The surface this nanobody covers is mostly helical, with acidic and polar side chains beside a few hydrophobic ones, and it extends to a short loop and some basic residues. It belongs to a DUF7674 domain-containing protein from Brevibacillus. Every structure and binding effect here comes from computation, with nothing measured.

Target sequence: MNYDNVTTRLLTVVPQIRPHYEKEMEWLEEELPHVLFGIMVVPFIIKNLEENKPLDVMFNFIEEMSLSSDERIQELVVVSIIESLIVEREIIHHAKSSMGKRTRELCDDIEREFGY

Starting nanobody: EVQLVESGGGLVQAGDSLRLSCTASGRTSSIFYTAWFRQAPGKEREFVSVISLYSGFTDYADSVRGRFSISADSAKNTVYLQMNSLKPEDTAVYYCAVLEWSGGSDIYDPEDYDHWGQGTQVTVSS

This is the structural model for those sequences.
């Protein structure tokens, strides 16, 4: 996994998100992971948490991003996923219960930085 | 509910190669990760390598990186550890283990793994 293939890998591992991807690509001129993850992944997580649907595969994928040695993947996790999730105060505790250890450590750090 | 069988261990000389196999049976659909751990006499079990069965993510302990390679054959429910350039310090019992993903999981911590094989001995003579 690297920054150039992370979107393709997401679509392979979590095929349920492909309809969101196709919808957003109708108006986006290019594939921008920082934009796409913020507008596809976080709403997908919120909807599935509200509907009590399993998110194990999605959070497993996010954990592998958090473990990546690619600094742009690390930035993507923080900026596009974690920062968007922590402002959702109604669901954040449920989301954190689904995170792997590294993602939760990042989430805890970012919450402290934001004053939560 | 999940059974794991390791094979492929043995006695070899330094510089030799071995390939370990870990075959899973039973309720295998819940397995997210398969990992290899090893335990030398008088030491604690240590992480060697891990593979995600969903994404193909792999990782290695620093002591084996570049020498060992982990792979999976999903059709056979089997994970392989190819061990090249073996050193006497690689001598240990090698265990495969599987992790059924849940929140809070640490893929490097043996205590978080749900099912374990019986182990296979690898002995590397100088």
């Amino acid at each position: 996994m690297n920054y150039d293939n992370v979107t393709t890998r997401l679509l392979t591992v979590v095929p349920q998100i492909r309809p969101h991807y196709e919808k957003e690509m109708e108006w986006l001129e290019e594939e921008l992971p920082h934009v796409l993850f913020g507008i596809m992944v976080v709403p997908f997580i919120i909807k599935n948490l509200e509907e009590n649907k399993p998110l194990d595969v999605m959070f497993n994928f996010i954990e592998e991003m958090s473990l990546s040695s690619d600094e742009r993947i690390q930035e993507l996790v923080v900026v596009s996923i974690i920062e968007s999730l922590i402002v959702e105060r109604e669901i954040i505790h449920h989301a954190k219960s689904s995170m792997g250890k590294r993602t939760r450590e990042l989430c805890d750090d970012i919450e402290r930085e934001f004053g939560y | 509910e999940v059974q794991l069988v390791e094979s492929g261990g043995g006695l070899v000389q330094a510089g030799d190669s071995l390939r370990l196999s870990c075959t899973a049976s039973g309720r295998t659909s819940s397995i997210f990760y398969t990992a290899w751990f090893r335990q030398a006499p008088g030491k604690e079990r240590e992480f060697v390598s891990v593979i995600s069965l969903y994404s193909g993510f792999t990782d290695y302990a620093d002591s084996v990186r570049g020498r060992f390679s982990i792979s999976a054959d999903s059709a056979k429910n089997t994970v392989y550890l190819q061990m090249n350039s073996l050193k006497p310090e690689d001598t240990a019992v090698y265990y495969c283990a599987v992790l059924e993903w849940s929140g809070g999981s640490d893929i490097y911590d043996p205590e978080d793994y749900d099912h374990w094989g019986q182990g296979t001995q690898v002995t590397v003579s100088s």

Numbering is sequential along each chain rather than by an antibody scheme. Substitutions are always in the binder, and each trial is compared with the baseline, the best design up to that point.

The first trial is Y54T in CDR2, where the binder's Tyr54 rests against target Val57. Introduced into the baseline, it produces no net change in predicted binding. Thr54 only grazes target Asn60, so the ring's contact with Val57 seems to be worth little. The starting design stays.

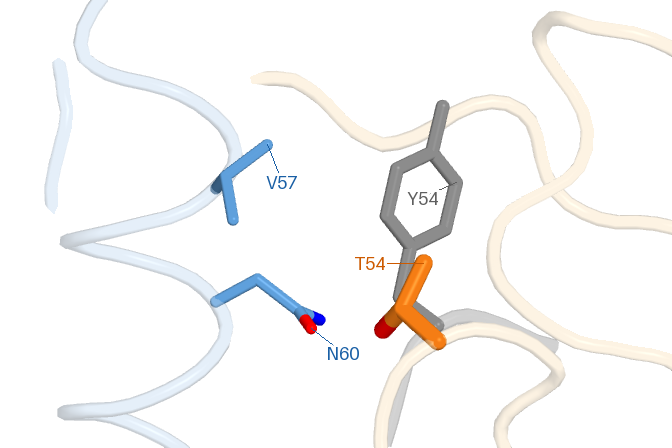
Y54T near target Val57 and Asn60, with the old side chain in gray, the new one in orange and target residues in blue. Throughout, dashed lines are the polar contacts of just the one model drawn; a bond that most other predictions lack is treated as absent in the text.

Next is F57Y+Y108V. The binder's Phe57 in CDR2 lies against target Glu64 and Leu67, and its Tyr108 in CDR3 also covers Leu67. In silico, the pair should lower affinity sharply, and no reliable complex emerges. Removing a ring from an exposed leucine while adding a hydroxyl nearby could spoil a hydrophobic patch, though either change might be responsible.

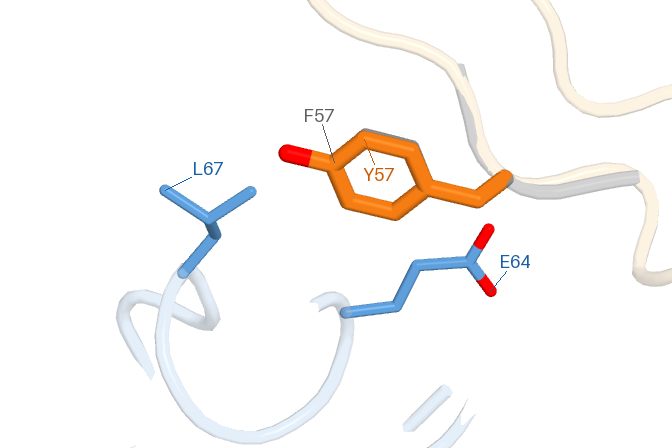
F57Y beside target Glu64 and Leu67.

Y33E replaces a CDR1 tyrosine that hydrogen-bonds to target Asn60 and Glu64 and leans on Asn60. According to the prediction, it makes the binder much worse at holding the target, with no dependable placement. The tyrosine probably supplies both reach and a hydrogen-bond donor. Glutamate offers neither, and it brings negative charge toward Glu64.

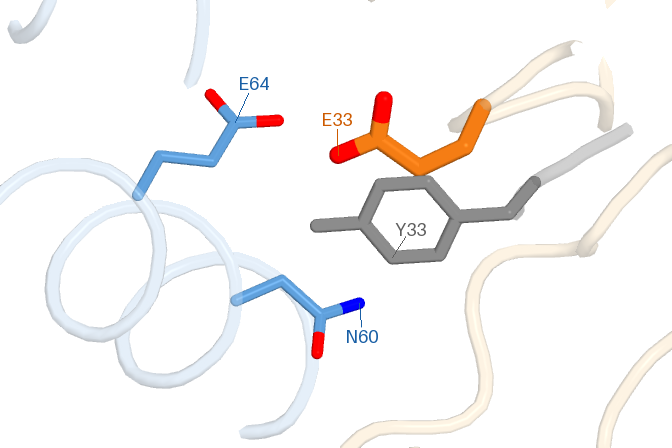
Y33E with target Asn60 and Glu64.

In F32W+G104A, the binder's Phe32 in CDR1 starts out against target Asp56, Val57 and Asn60, while Gly104 in CDR3 makes a backbone hydrogen bond with target Met99. Against the baseline, this variant loses on predicted affinity, and its pose is uncertain. Both substitutions add bulk, so crowding at either site is plausible.

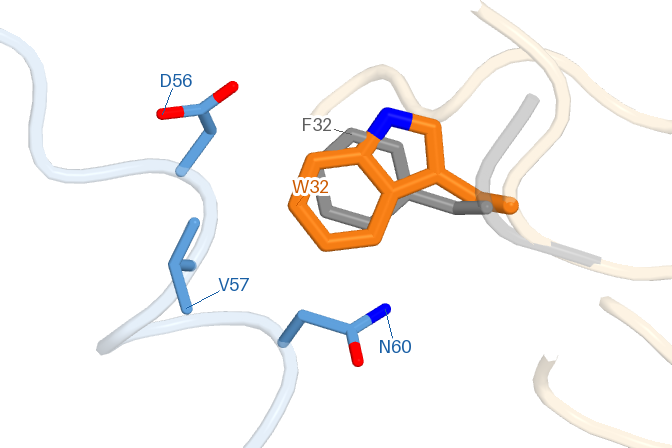
F32W next to target Asp56, Val57 and Asn60.

Y33V+S105T changes the tyrosine bonded to target Asn60 and Glu64, along with a CDR3 serine whose backbone pairs with that of target Lys101. Together they produce a predicted loss in binding. Thr105 keeps the backbone bond, but Val33 has no lasting contact and the binder shifts. Its Phe32 picks up target Glu63 and Glu64, and Tyr54 gains a backbone hydrogen bond to Arg9 while leaving Val57. Its Phe57 also loses Glu64, and Trp101 loses Glu63. The missing tyrosine is the likelier cause, given Y33E.

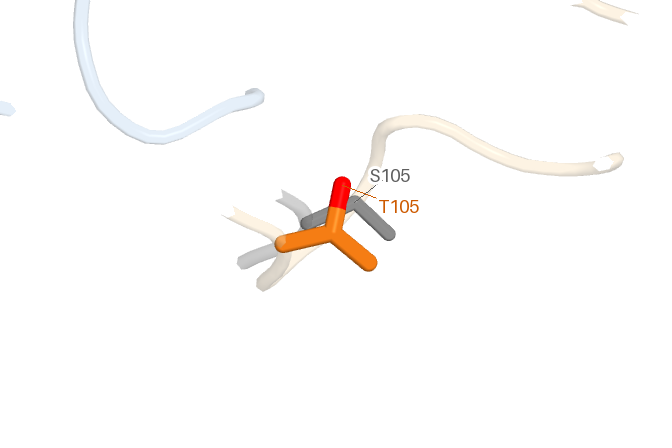
S105T, with no target residue close enough to be drawn.

Now take G56L+F57W in CDR2. Gly56 has no stable contact with the target, and Phe57 sits on target Glu64 and Leu67. In silico, this combination should raise affinity. Trp57 meets the same residues, perhaps covering them more fully with its larger ring, while Leu56 still has no regular partner. The leucine could act through loop shape, so the credit cannot be divided. Both are carried into the new baseline.

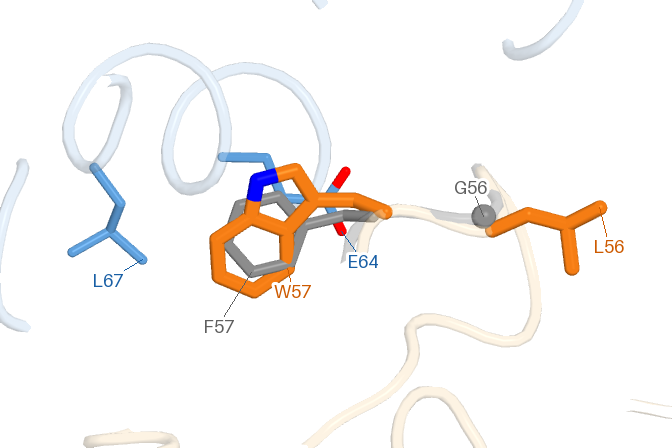
G56L+F57W, shown with target Glu64 and Leu67.

G103P alters a CDR3 glycine that only skims target Ser97, Ser98, Met99 and Arg104. According to the prediction, the binder is no better or worse at holding the target. Pro103 settles against Ser98, but binder Gly104 loses its backbone bond to Met99, and Phe32 and Trp101 both leave target Asp56. The gains and losses may cancel, and the baseline is unchanged.

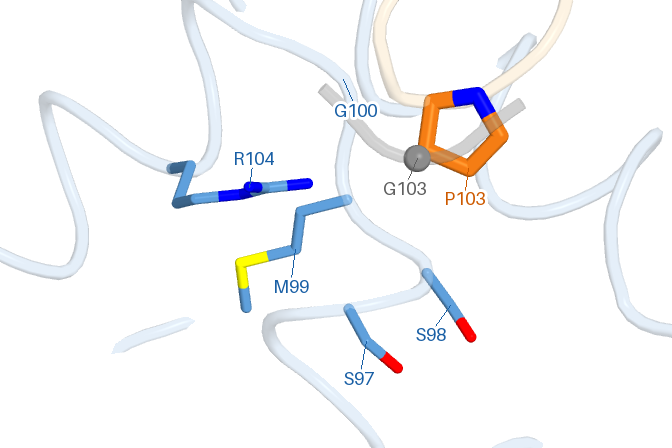
G103P alongside target Ser97 through Gly100 and Arg104.

G103P+G104W makes that substitution again and also replaces the neighboring glycine, whose backbone bonds to target Met99. Against the baseline, the variant loses heavily on predicted affinity and cannot be placed with confidence. Since the proline alone is neutral, the tryptophan is implicated, at least beside proline. Position 104 may lack room for a side chain or need glycine's backbone freedom, which would also fit the earlier G104A pair.

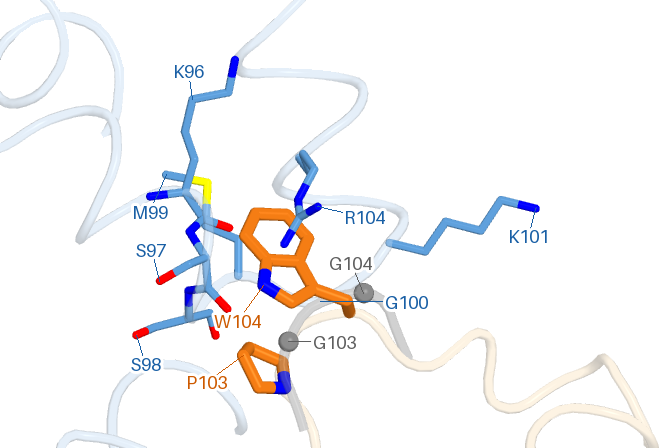
G103P+G104W laid onto the earlier design's pose, near target Lys96 through Lys101 and Arg104.

With Y33L+S52Q, both original residues hydrogen-bond to target Glu64, Ser52 doing so from CDR2. Tyr33 also bonds to Asn60 and lies against both of these target residues. Introduced into the baseline, the pair produces a large predicted loss in binding, with no trustworthy pose. Leucine cannot donate a side-chain hydrogen bond, and glutamine may be too long to stand in for serine, though their effects are not separated.

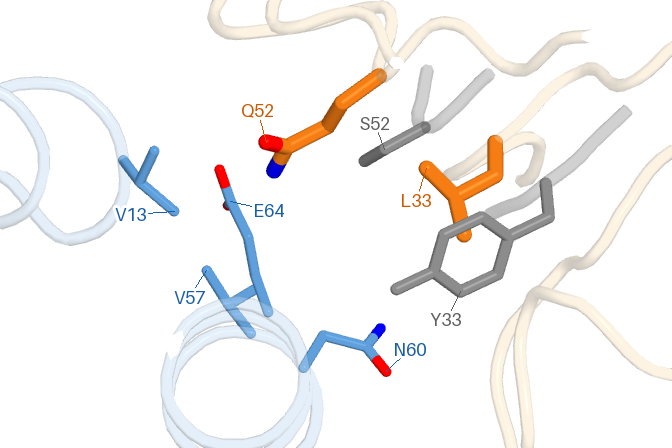
Y33L+S52Q among target Val13, Val57, Asn60 and Glu64.

F32L+S52L exchanges the binder's ring over target Asp56, Val57 and Asn60, plus the serine bonded to Glu64. In silico, it should lower affinity a great deal, and the binding mode is unresolved. A bulky nonpolar group next to the Glu64 carboxylate is a reasonable suspect. Both Ser52 replacements are larger than serine, but neither is tested alone.

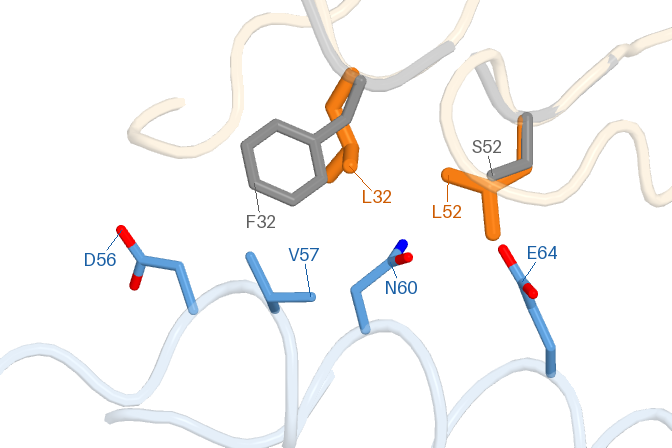
F32L+S52L laid onto the earlier design's pose, with target Asp56, Val57, Asn60 and Glu64.

Y54I+G103P combines a change at the tyrosine touching target Val57 with one at the glycine skimming the region around Ser98. According to the prediction, it makes the binder better at holding the target. Ile54 just brushes target Val13, and Pro103 lies against Ser97 and Ser98. Binder Phe32 comes away from Asp56 and Val57, and Tyr33 stops leaning on Asn60 but keeps its hydrogen bonds. Proline alone ties on this same baseline, so Ile54 appears to matter, by itself or through the combination. Its faint contact does not explain why. This variant becomes the baseline.

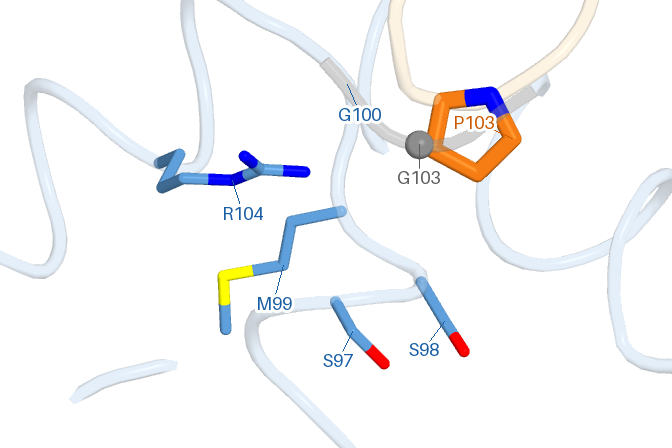
G103P facing target Ser97 through Gly100 and Arg104.

Y33R+W101Y involves the tyrosine bonded to target Asn60 and Glu64 and a CDR3 tryptophan nestled among target Asp56, Phe59, Asn60, Glu63 and Gly100. Against the baseline, the variant loses by a wide margin on predicted affinity, and no convincing complex forms in the model. Arginine's charge might suit Glu64, but it may not reproduce tyrosine's geometry, and the smaller ring at 101 may leave a gap. Either could account for the result.

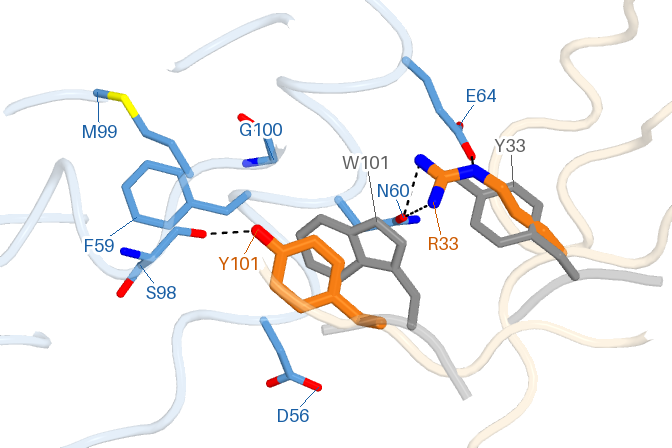
Y33R+W101Y with target Asp56, Phe59, Asn60, Glu64 and Ser98 through Gly100.

L56F changes a binder leucine that by now makes glancing contact with target Arg9. It produces no net change in predicted binding. Phe56 reaches Arg9 just as lightly, which suggests that this position is too peripheral for a ring to help. Leu56 stays.

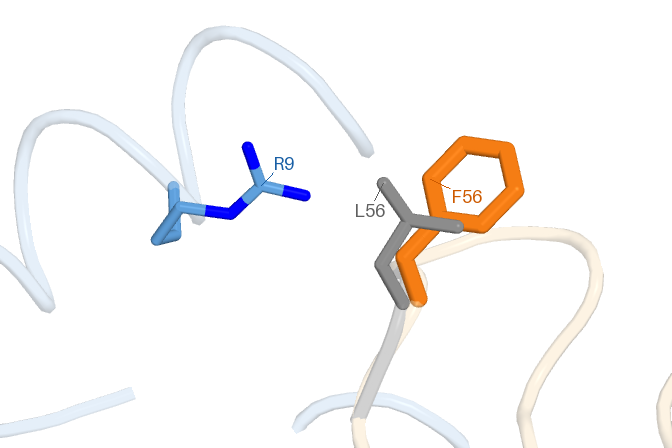
L56F near target Arg9.

In W57N+P103S, the binder gives up the tryptophan on target Glu64 and Leu67 and the proline on Ser97 and Ser98. In silico, this should lower affinity steeply, and the pose is unreliable. A small polar asparagine would cover Leu67 poorly, and serine would relax the loop. Earlier baselines dock with flexible glycine at 103, so I suspect position 57 more, without a single substitution to confirm it.

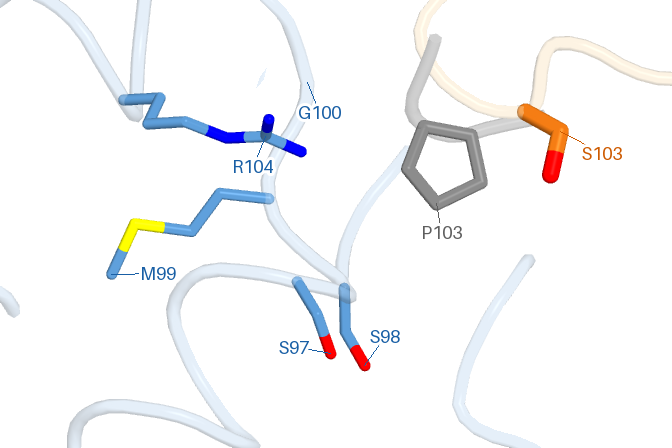
P103S laid onto the earlier design's pose, beside target Ser97 through Gly100 and Arg104.

F32T replaces a binder phenylalanine that, in the current baseline, rests only on target Asn60. According to the prediction, it makes the binder better at holding the target. Thr32 hardly reaches Asn60, so new contacts do not explain the gain. A small polar residue may simply suit this acidic, polar edge better than a ring with little left to cover. The substitution is kept.

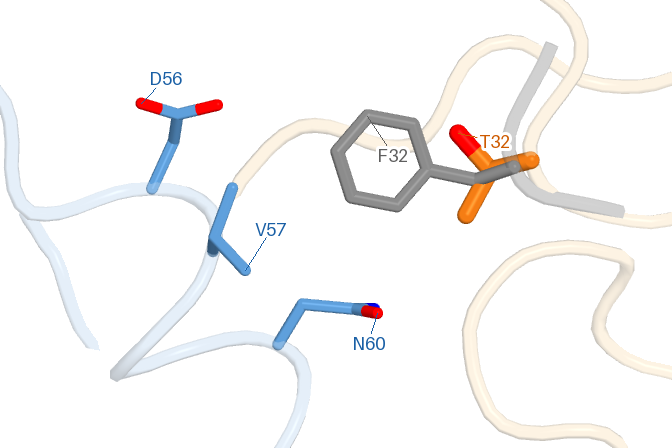
F32T by target Asp56, Val57 and Asn60.

The best design overall is therefore F32T+Y54I+G56L+F57W+G103P. It is predicted to bind far better than the starting nanobody, and its interface is modelled with confidence.

Final sequence: EVQLVESGGGLVQAGDSLRLSCTASGRTSSITYTAWFRQAPGKEREFVSVISLISLWTDYADSVRGRFSISADSAKNTVYLQMNSLKPEDTAVYYCAVLEWSPGSDIYDPEDYDHWGQGTQVTVSS

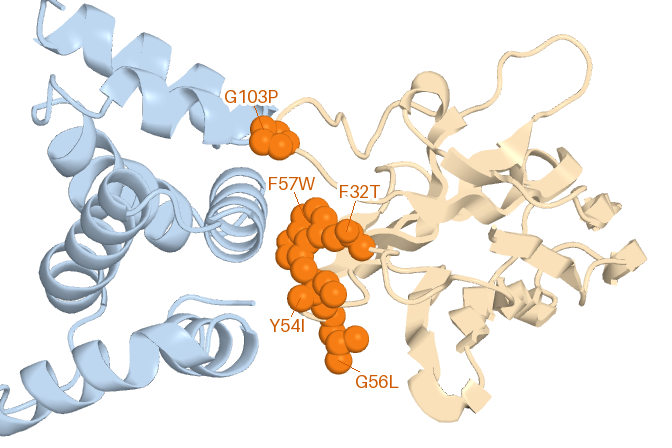
The whole final complex, with the target in pale blue, the binder in pale orange and side chains that differ from the start as orange spheres.

For this target, the predictions favor a binder that surrounds Glu64 with well-placed hydroxyl groups. Binder Tyr33, Ser52 and Ser55 all hydrogen-bond to it, with Tyr33 also bonding to target Asn60 and the Ser55 backbone to Arg9. Around that polar center they favor broad aromatic side chains: Trp57 on target Met1, Glu64 and Leu67, Tyr108 on Leu67, and Trp101 against Phe59, Asn60, Glu63 and Gly100. Binder Pro103 fits against target Ser98, and Asp106 forms a salt bridge with Lys101, although Asp106 and Ser55 are never varied.

The edges look more forgiving. The predictions prefer threonine to phenylalanine at binder position 32, accept isoleucine at 54 alongside Pro103, and treat leucine and phenylalanine alike at 56. They argue against replacing Tyr33, especially with an acid, and against enlarging Gly104. On the weaker evidence of paired substitutions, they also discourage bulk at 52 and smaller side chains at 57, 101 and 108.